The target is a YdhG-like domain-containing protein from Bacillota.

Target sequence: MAFASIDDYINSLDENRKSCIYEFVAFMKTEFPKITPKICFAMPMWWVGVKMYDGYVGISAAKKHYSIHLHSEDYLSNLKNVLPKCNFGKRCINIEYGDEQTVSVVKQFVKDYFNSIL

Starting nanobody, numbered sequentially along the chain: QVQLVESGGGSVQAGGSLRLSCAASGTISSLKVMGWFRQAPGKEREGVAALLLSVGKGYYADSVKGRFTVSLDNAKNTVYLQMNSLKPEDTALYYCAAGVSLLSTNRAGFKLDYWGQGTQVTVSA

Folding the sequences together gives this model.
């Protein structure tokens, strides 16, 4: 593991990337205050249970985009329907830094997903 | 319990416009998505357009992109379908539907929990 804490992860980023990651972390703290995120797989992650299959959300910063990870093929399927021009990974959506409209949609899906499994 | 009431259907010549309305009542705070479906005689029901209520993001079937627009009036809890440049192929019974989650049904679109009775749209050549 390269980082000891969420704050260490955020502070490792330049100002543009830092603000996007910090804003998502703040959103998750507001919506799910009882879930403490931790660094897993070199990124901030929110776990619902003990095992990966119980559900999770994660956020990772790359150079030209960031990714929001979501352990639900069903929620990602509808997210792809709504945002067909976005790039999707195996269990994530890639968001360009500064794309506030895309992240606002993704936040609603994250919120609905976590509420459905908590 | 949510009830959906469509209105605004009717007859129009090709190239014309209509605006459909879907008024939602009941426990409407639970709704996450509202959409429009249509069924032509002898065909299966198909999705037309839908709106994510919290962010106002609409999305559309390819056959109606650029011609149809979905929108929300929060004060009236009403979703509209503005249909422009209508074609005879748009003739169908149009249904409003709503879902309480953003979950898909077998990856085949949103799970829709409530349905209206439908309103007829007829486009003559």
């Amino acid at each position: 593991m390269a980082f000891a804490s969420i704050d260490d992860y955020i502070n490792s980023l330049d100002e543009n990337r830092k603000s996007c990651i910090y804003e998502f972390v703040a959103f998750m703290k507001t919506e799910f205050p009882k879930i403490t995120p931790k660094i897993c797989f070199a990124m901030p992650m929110w776990w619902v249970g003990v095992k990966m299959y119980d559900g999770y959300v994660g956020i990772s910063a790359a150079k030209k985009h960031y990714s929001i990870h979501l352990h639900s093929e069903d929620y990602l399927s509808n997210l792809k329907n709504v945002l067909p021009k976005c790039n999707f990974g195996k269990r994530c959506i890639n968001i360009e830094y500064g794309d506030e409209q895309t992240v606002s949609v993704v936040k609603q899906f994250v919120k609905d997903y976590f509420n459905s499994i908590l | 319990q949510v009830q959906l009431v469509e209105s605004g259907g009717g007859s129009v010549q090709a190239g014309g416009s209509l605006r459909l309305s879907c008024a939602a009542s009941g426990t409407i705070s639970s709704l996450k998505v509202m959409g429009w479906f249509r069924q032509a005689p002898g065909k299966e029901r198909e999705g037309v357009a839908a709106l994510l209520l919290s962010v106002g993001k609409g999305y559309y079937a390819d056959s109606v992109k650029g011609r149809f627009t979905v929108s929300l009036d929060n004060a009236k809890n009403t979703v509209y379908l503005q249909m422009n440049s209508l074609k005879p192929e748009d003739t169908a019974l149009y249904y409003c539907a709503a879902g309480v989650s953003l979950l898909s049904t077998n990856r085949a679109g949103f799970k829709l929990d409530y349905w209206g009775q439908g309103t007829q749209v007829t486009v003559s050549a």

All structures and outcomes here are computed, and none has been checked by experiment.

## Tyrosines in CDR3

What do L102Y, S104Y and F110Y do to the parent, the best design so far? The binder's Leu102 packs against target Tyr75, Gln108, Phe109 and Asp112, and its backbone hydrogen-bonds to Asn78 and Asp112. Binder Ser104 hydrogen-bonds to the backbone of target Asp74, while Phe110 rests on the target's Asn78, Val82 and Phe109.

Predicted binding is greatly reduced, and the mutant has no reliable placement. The added bulk may crowd the interface, though no single swap can be blamed.

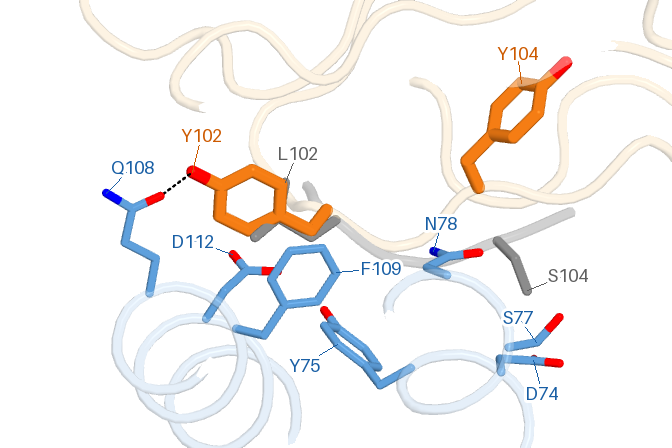
L102Y and S104Y near target Asp74, Tyr75 and Phe109, with old side chains gray, new ones orange and target residues blue. These views use one predicted model apiece and draw its polar contacts as dashes; the text follows the consensus of the predictions, so the two can differ.

## Positions 54, 57 and 104

How does a mutant with S54P, K57R and S104D fare? In CDR2, Ser54 packs against and hydrogen-bonds to target Gln108, and Lys57 lies on target Val82 and Val105. Binder Ser104 meets the target's Asp74.

The set is predicted to be very damaging, leaving the binder's position uncertain. Proline might distort CDR2, or the new aspartate might repel target Asp74.

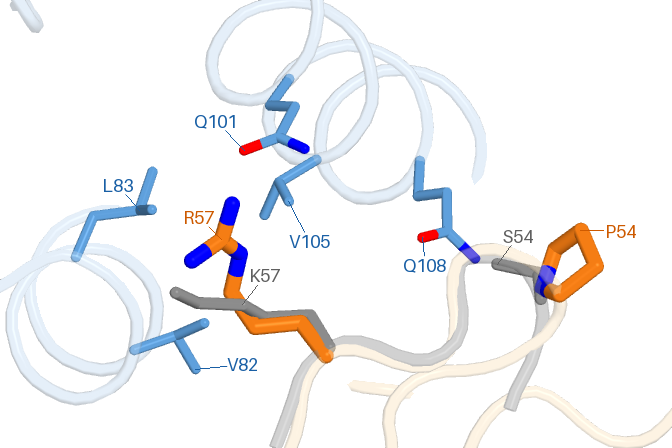
K57R and S54P with target Val82, Val105 and Gln108.

## Positions 54, 59 and 101

What if S54P comes with Y59L and S101A? Binder Ser54 bonds to target Gln108, Tyr59 leans on target Val82, and Ser101 only grazes target Tyr75 and Asp112.

Predicted binding is sharply reduced. Leu59 and Ala101 keep their predecessors' contacts, but Pro54 hardly reaches target Gln108, which now bonds to the binder's Leu53 backbone. Binder Lys32 loses its salt bridge to target Asp112, and Leu103 and Ser104 lose hydrogen bonds to target Asn78 and Asp74. Such scattered losses suggest that the whole binder shifts.

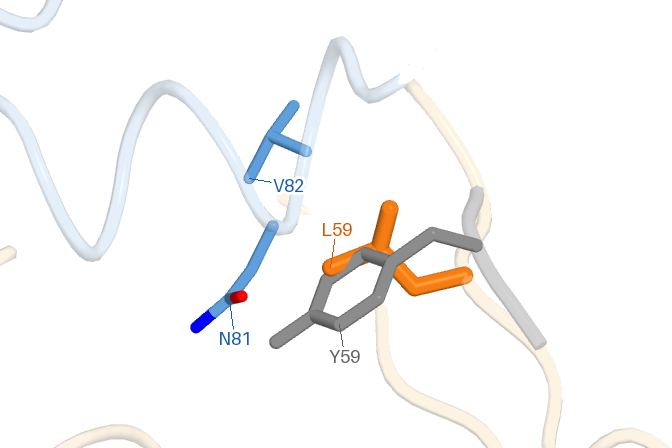
Y59L beside target Asn81 and Val82.

## Positions 102, 107 and 110

What follows from L102D, R107M and F110L? The binder's Leu102 and Phe110 both touch target Phe109, and its Arg107 forms salt bridges with target Glu73 and Asp74.

These swaps are predicted to be severely damaging, and no dependable complex emerges. Plausibly, they put a negative charge against hydrophobic surface and target Asp112 while removing a helpful positive one.

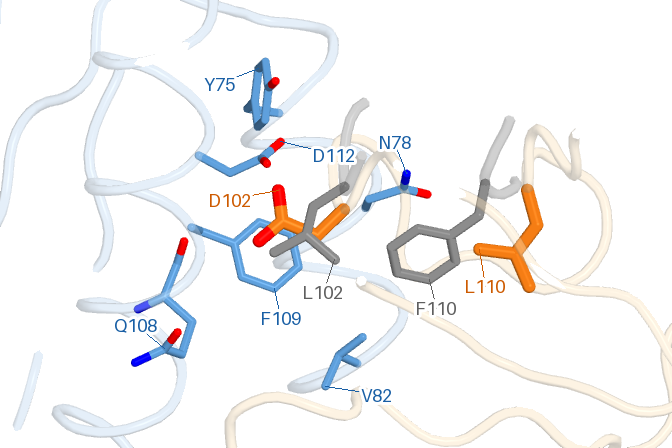
L102D and F110L, overlaid on the parent's pose, near target Val82, Phe109 and Asp112.

## Positions 52, 109 and 110

How about L52F, G109L and F110P? Binder Leu52 and Phe110 both pack on target Val82, and Gly109 brushes target Asn78 and Asn81.

The mutant's predicted binding is much reduced, with no clear pose. Replacing a flexible glycine and putting proline next to it may reshape CDR3, although the larger residue at 52 could also contribute.

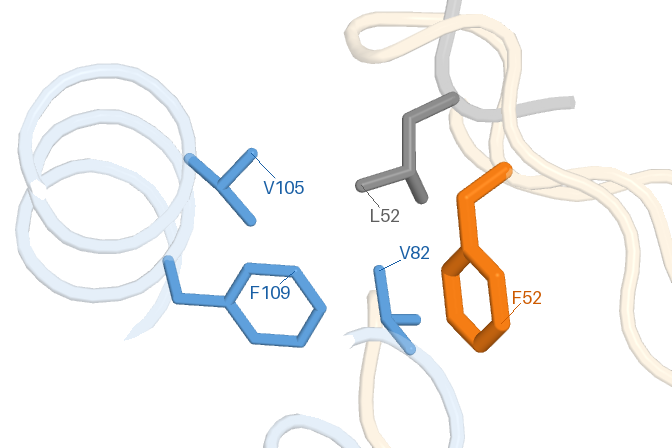
L52F among target Val82, Val105 and Phe109.

## Arginine at 104

What does S104R do alone? The binder's Ser104 sits against target Asp74 and hydrogen-bonds to its backbone.

The swap is predicted to be highly damaging, and the binder cannot be placed with confidence. Arginine could in principle pair with the aspartate, but this particular parent may depend on the serine's bond to steady its loop.

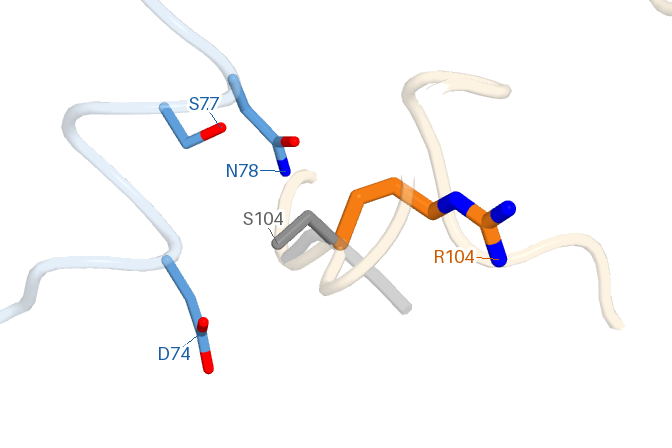
S104R near target Asp74, Ser77 and Asn78.

## Positions 52, 59 and 102

What is the effect of L52S, Y59I and L102F? Binder Leu52 and Tyr59 cover target Val82, while Leu102 nestles against target Tyr75, Gln108, Phe109 and Asp112.

Again predicted binding is heavily reduced, without a trustworthy pose. Less cover over the valine and crowding at 102 are both possible causes.

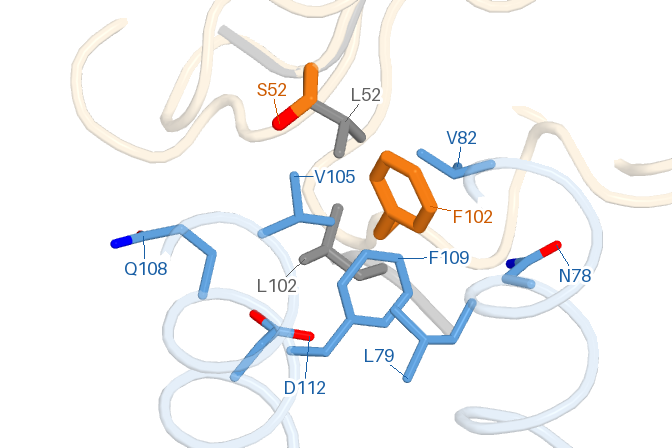
L102F and L52S, overlaid on the parent's pose, with target Val82, Phe109 and Asp112.

## Asparagine at 101

How does S101N fare? The binder's Ser101 makes only glancing contact with target Tyr75 and Asp112.

This modest enlargement is predicted to be very damaging, and no settled pose results. The slight original contacts do not explain so large an effect, though space may be tight here.

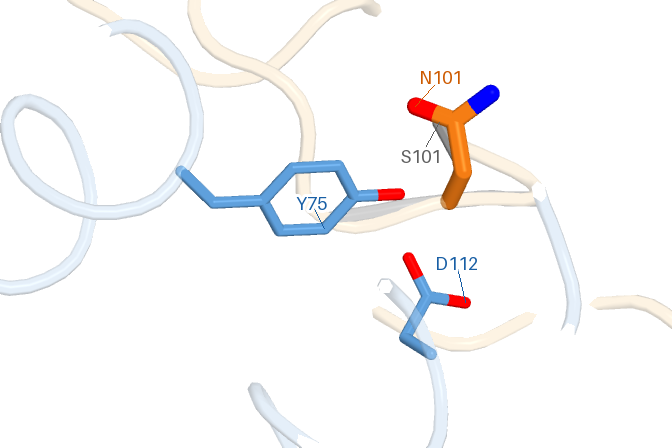
S101N beside target Tyr75 and Asp112.

## Lysine at 101

And S101K? This replaces the same binder serine, at the fringe of target Tyr75 and Asp112, with a long, positive side chain.

Predicted binding is drastically reduced, and the complex is again uncertain. Together with the asparagine result, this suggests that small size matters more here than a charge complementary to the target's Asp112.

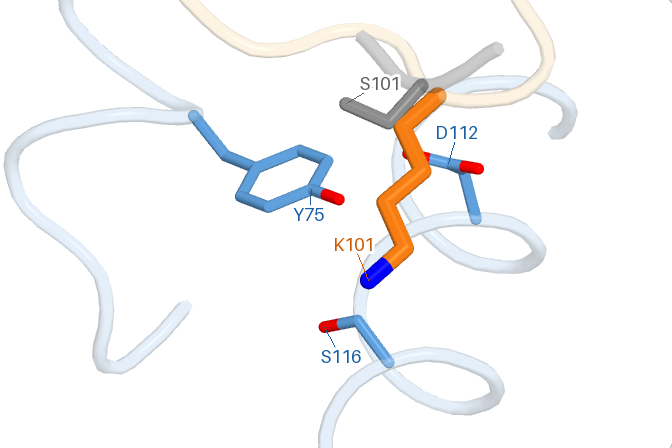
S101K near target Tyr75, Asp112 and Ser116.

## Tyrosine at 57

What changes with K57Y? The binder's Lys57 stretches across target Val82 and Val105.

The swap is predicted to be tolerated, with no clear gain, so the parent stays. Tyr57 keeps those contacts and also reaches target Leu83 and Gln101, as suits a broad ring on a largely hydrophobic patch. However, binder Leu52 slides from target Val82 to Val105, Ser54 stops packing on target Gln108, and Leu102 leaves target Tyr75. Gains and losses seem to cancel.

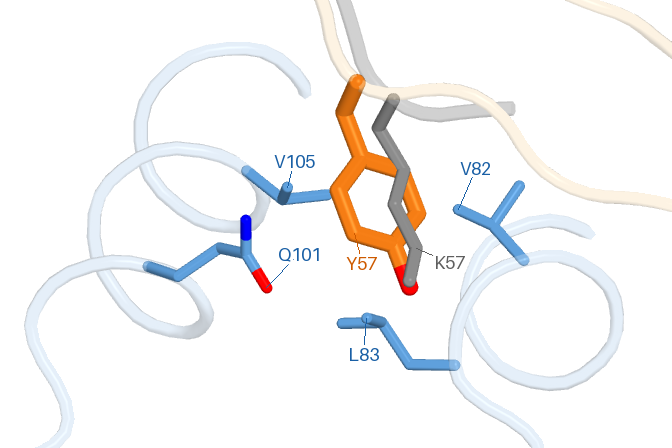
K57Y with target Val82, Leu83, Gln101 and Val105.

## Branched residues at 54, 102 and 103

What comes of S54T, L102I and L103V? Binder Ser54 and Leu102 both touch target Gln108. Leu103 packs on target Asp74 and Tyr75, and its backbone bonds to target Asn78.

Conservative as they look, the swaps are predicted to be strongly damaging, and give no convincing pose. Each new side chain branches close to the backbone, which may disturb the main-chain hydrogen bonds of CDR3.

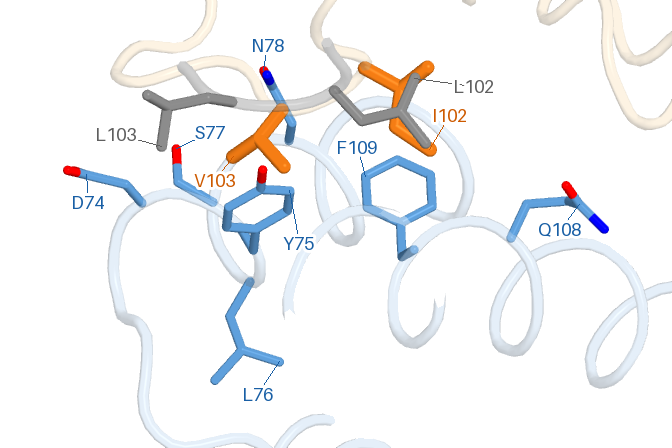
L102I and L103V, overlaid on the parent's pose, near target Tyr75, Asn78 and Phe109.

## Positions 103, 104 and 107

What happens with L103K, S104R and R107Q? The binder's Leu103, Ser104 and Arg107 all contact target Asp74, the last through a salt bridge.

Predicted binding is steeply reduced, and the placement is unreliable. S104R alone has a similar effect on this parent, so little can be inferred about the other swaps.

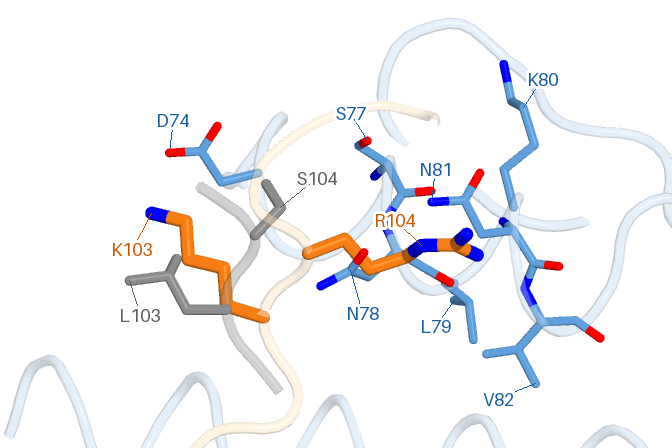
S104R and L103K, overlaid on the parent's pose, with target Asp74, Ser77 and Asn78.

## Arginine at 103

How does L103R fare alone? Binder Leu103 lies against the target's acidic Asp74 and aromatic Tyr75, with a backbone bond to Asn78.

Predicted binding is improved, and this mutant becomes the parent. Arg103 keeps the leucine's contacts and adds a salt bridge to target Asp74. Nearby, binder Ser101 now hydrogen-bonds to target Tyr75 and Asp112, and Ser104 gains a backbone-to-backbone bond with target Asp74. Arginine's stem probably preserves the packing while its charged tip helps seat the loop.

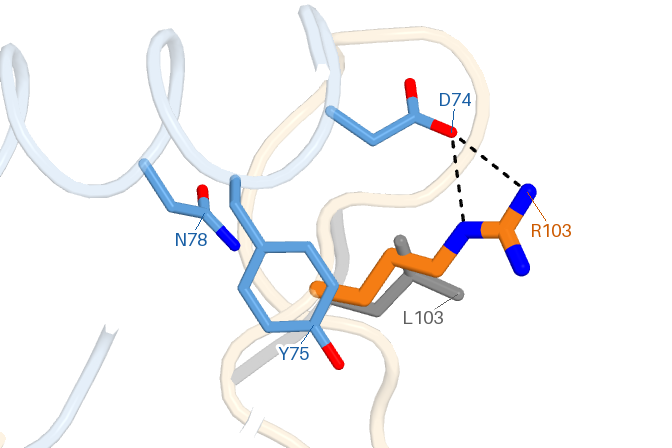
L103R with target Asp74, Tyr75 and Asn78.

## Positions 56, 57 and 100

What do G56E, K57Y and V100T bring to this parent? Binder Gly56 has no lasting target contact, Lys57 rests on target Val82 and Val105, and Val100 skims target Asp112.

The combination is predicted to be advantageous, and all three swaps pass into the new parent. Tyr57 again extends to target Leu83 and Gln101, while Glu56 and Thr100 add no contacts. Binder Ser104 gains packing on target Asn78. In exchange, Leu52 leaves target Val82, Ser54 stops packing on target Gln108, and Ser101 loses its bond to target Tyr75. The ring's wider coverage may help, but K57Y alone was neutral in the earlier parent, so the credit cannot be assigned.

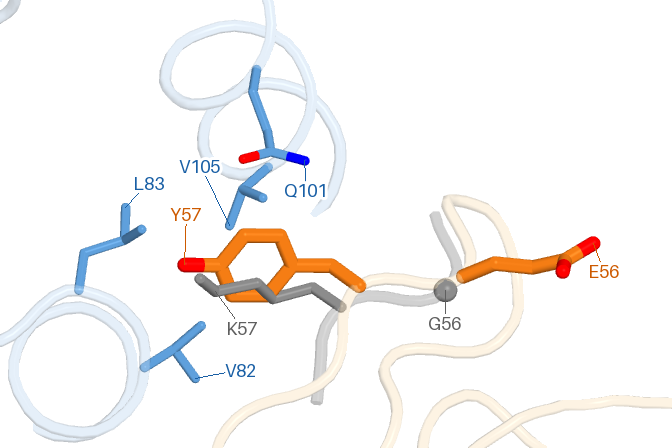
K57Y and G56E near target Val82, Leu83, Gln101 and Val105.

## Positions 34, 104 and 105

How does S104R behave now, alongside M34V and T105S? Binder Ser104 bonds to the backbone of target Asp74 and packs on Asp74 and Asn78. Binder Met34 and Thr105 make no persistent target contact.

Predicted binding is essentially unchanged, and the parent is kept. Arg104 retains the backbone-to-backbone bond, forms a salt bridge with target Asp74 and hydrogen-bonds to target Ser77. Val34 and Ser105 stay off the interface, while binder Val55 picks up the target's Ser104. A swap once predicted to be very damaging is tolerated here, perhaps because Arg103 now steadies the loop, though other residues differ too.

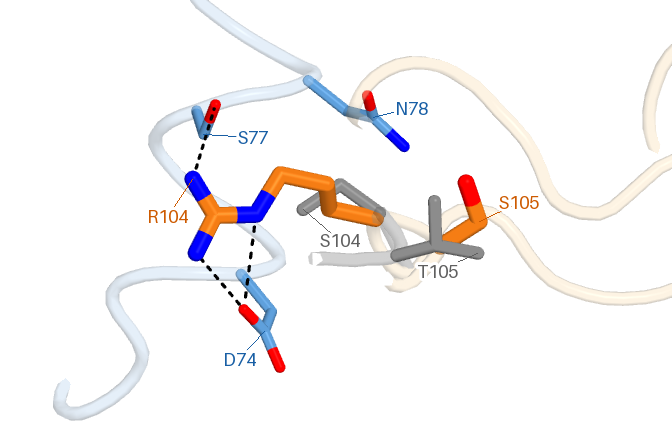
S104R and T105S near target Asp74, Ser77 and Asn78.

## Aspartate at 54

What does S54D do? In the parent, binder Ser54 hydrogen-bonds to target Gln108.

It is predicted to be tolerated, but does not displace the parent. Asp54 packs on the glutamine without the hydrogen bond, and binder Ser104 loses its packing on target Asn78. The serine's bond therefore appears dispensable in this setting.

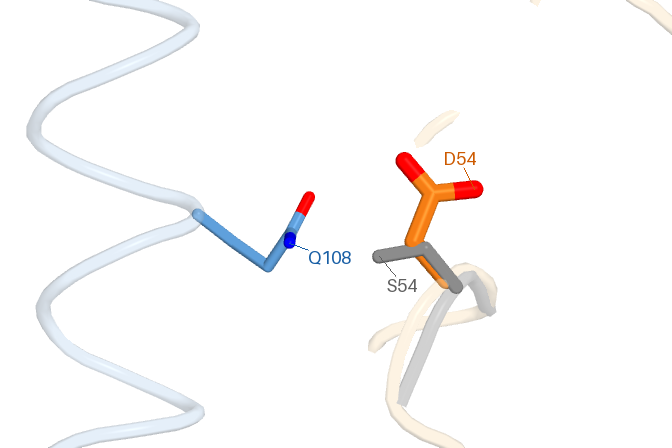
S54D beside target Gln108.

## Positions 101, 102 and 104

What results from S101G, L102F and S104A? Binder Ser101 hydrogen-bonds to target Asp112, Leu102 packs among target Tyr75, Gln108, Phe109 and Asp112, and Ser104 bonds to target Asp74.

Predicted binding is greatly reduced, with no credible pose, so the parent stands. Losing both hydroxyls while enlarging 102 may unseat CDR3, but the effects cannot be separated.

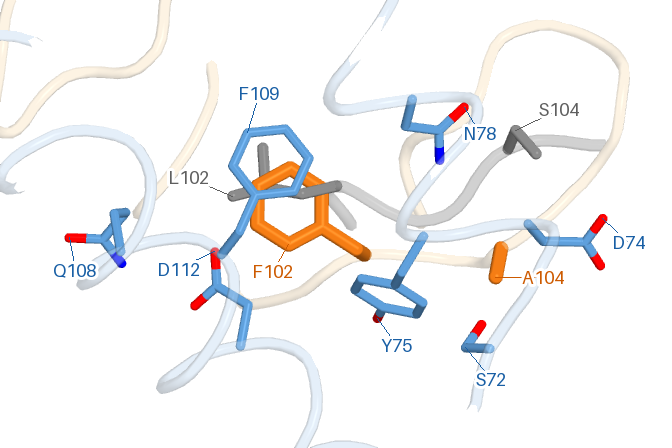
L102F and S104A with target Asp74, Tyr75, Phe109 and Asp112.

## What the target favors

The best design carries G56E, K57Y, V100T and L103R. Its predicted binding is greatly improved over the start, and its interface is modelled with confidence.

Final sequence: QVQLVESGGGSVQAGGSLRLSCAASGTISSLKVMGWFRQAPGKEREGVAALLLSVEYGYYADSVKGRFTVSLDNAKNTVYLQMNSLKPEDTALYYCAAGTSLRSTNRAGFKLDYWGQGTQVTVSA

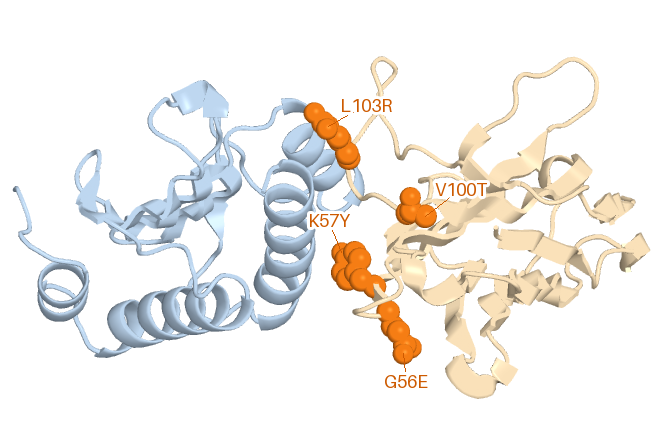
The whole final complex, with the target pale blue, the binder pale orange and side chains that differ from the start as orange spheres.

The predictions favor a CDR3 that fits closely against the target's helices. Binder Leu102 and Phe110 supply hydrophobic packing around target Phe109, and the backbone at 102 to 104 bonds to target Asp74, Asn78 and Asp112. Arginine at 103, paired with target Asp74, is the only swap predicted to help on its own. Position 101 favors a small serine that can bond to target Asp112, which also pairs with binder Lys32. Serine suits 104, where arginine is tolerated only in the later background.

CDR2 appears more forgiving. Binder Leu52, Tyr57 and Tyr59 cover the hydrophobic patch around target Val82 and Val105, and position 54 accepts serine or aspartate beside target Gln108.

The predictions argue against enlarging binder position 101. They also discourage replacing Leu102 or Phe110 and placing proline at 54, although those swaps were only tried alongside others.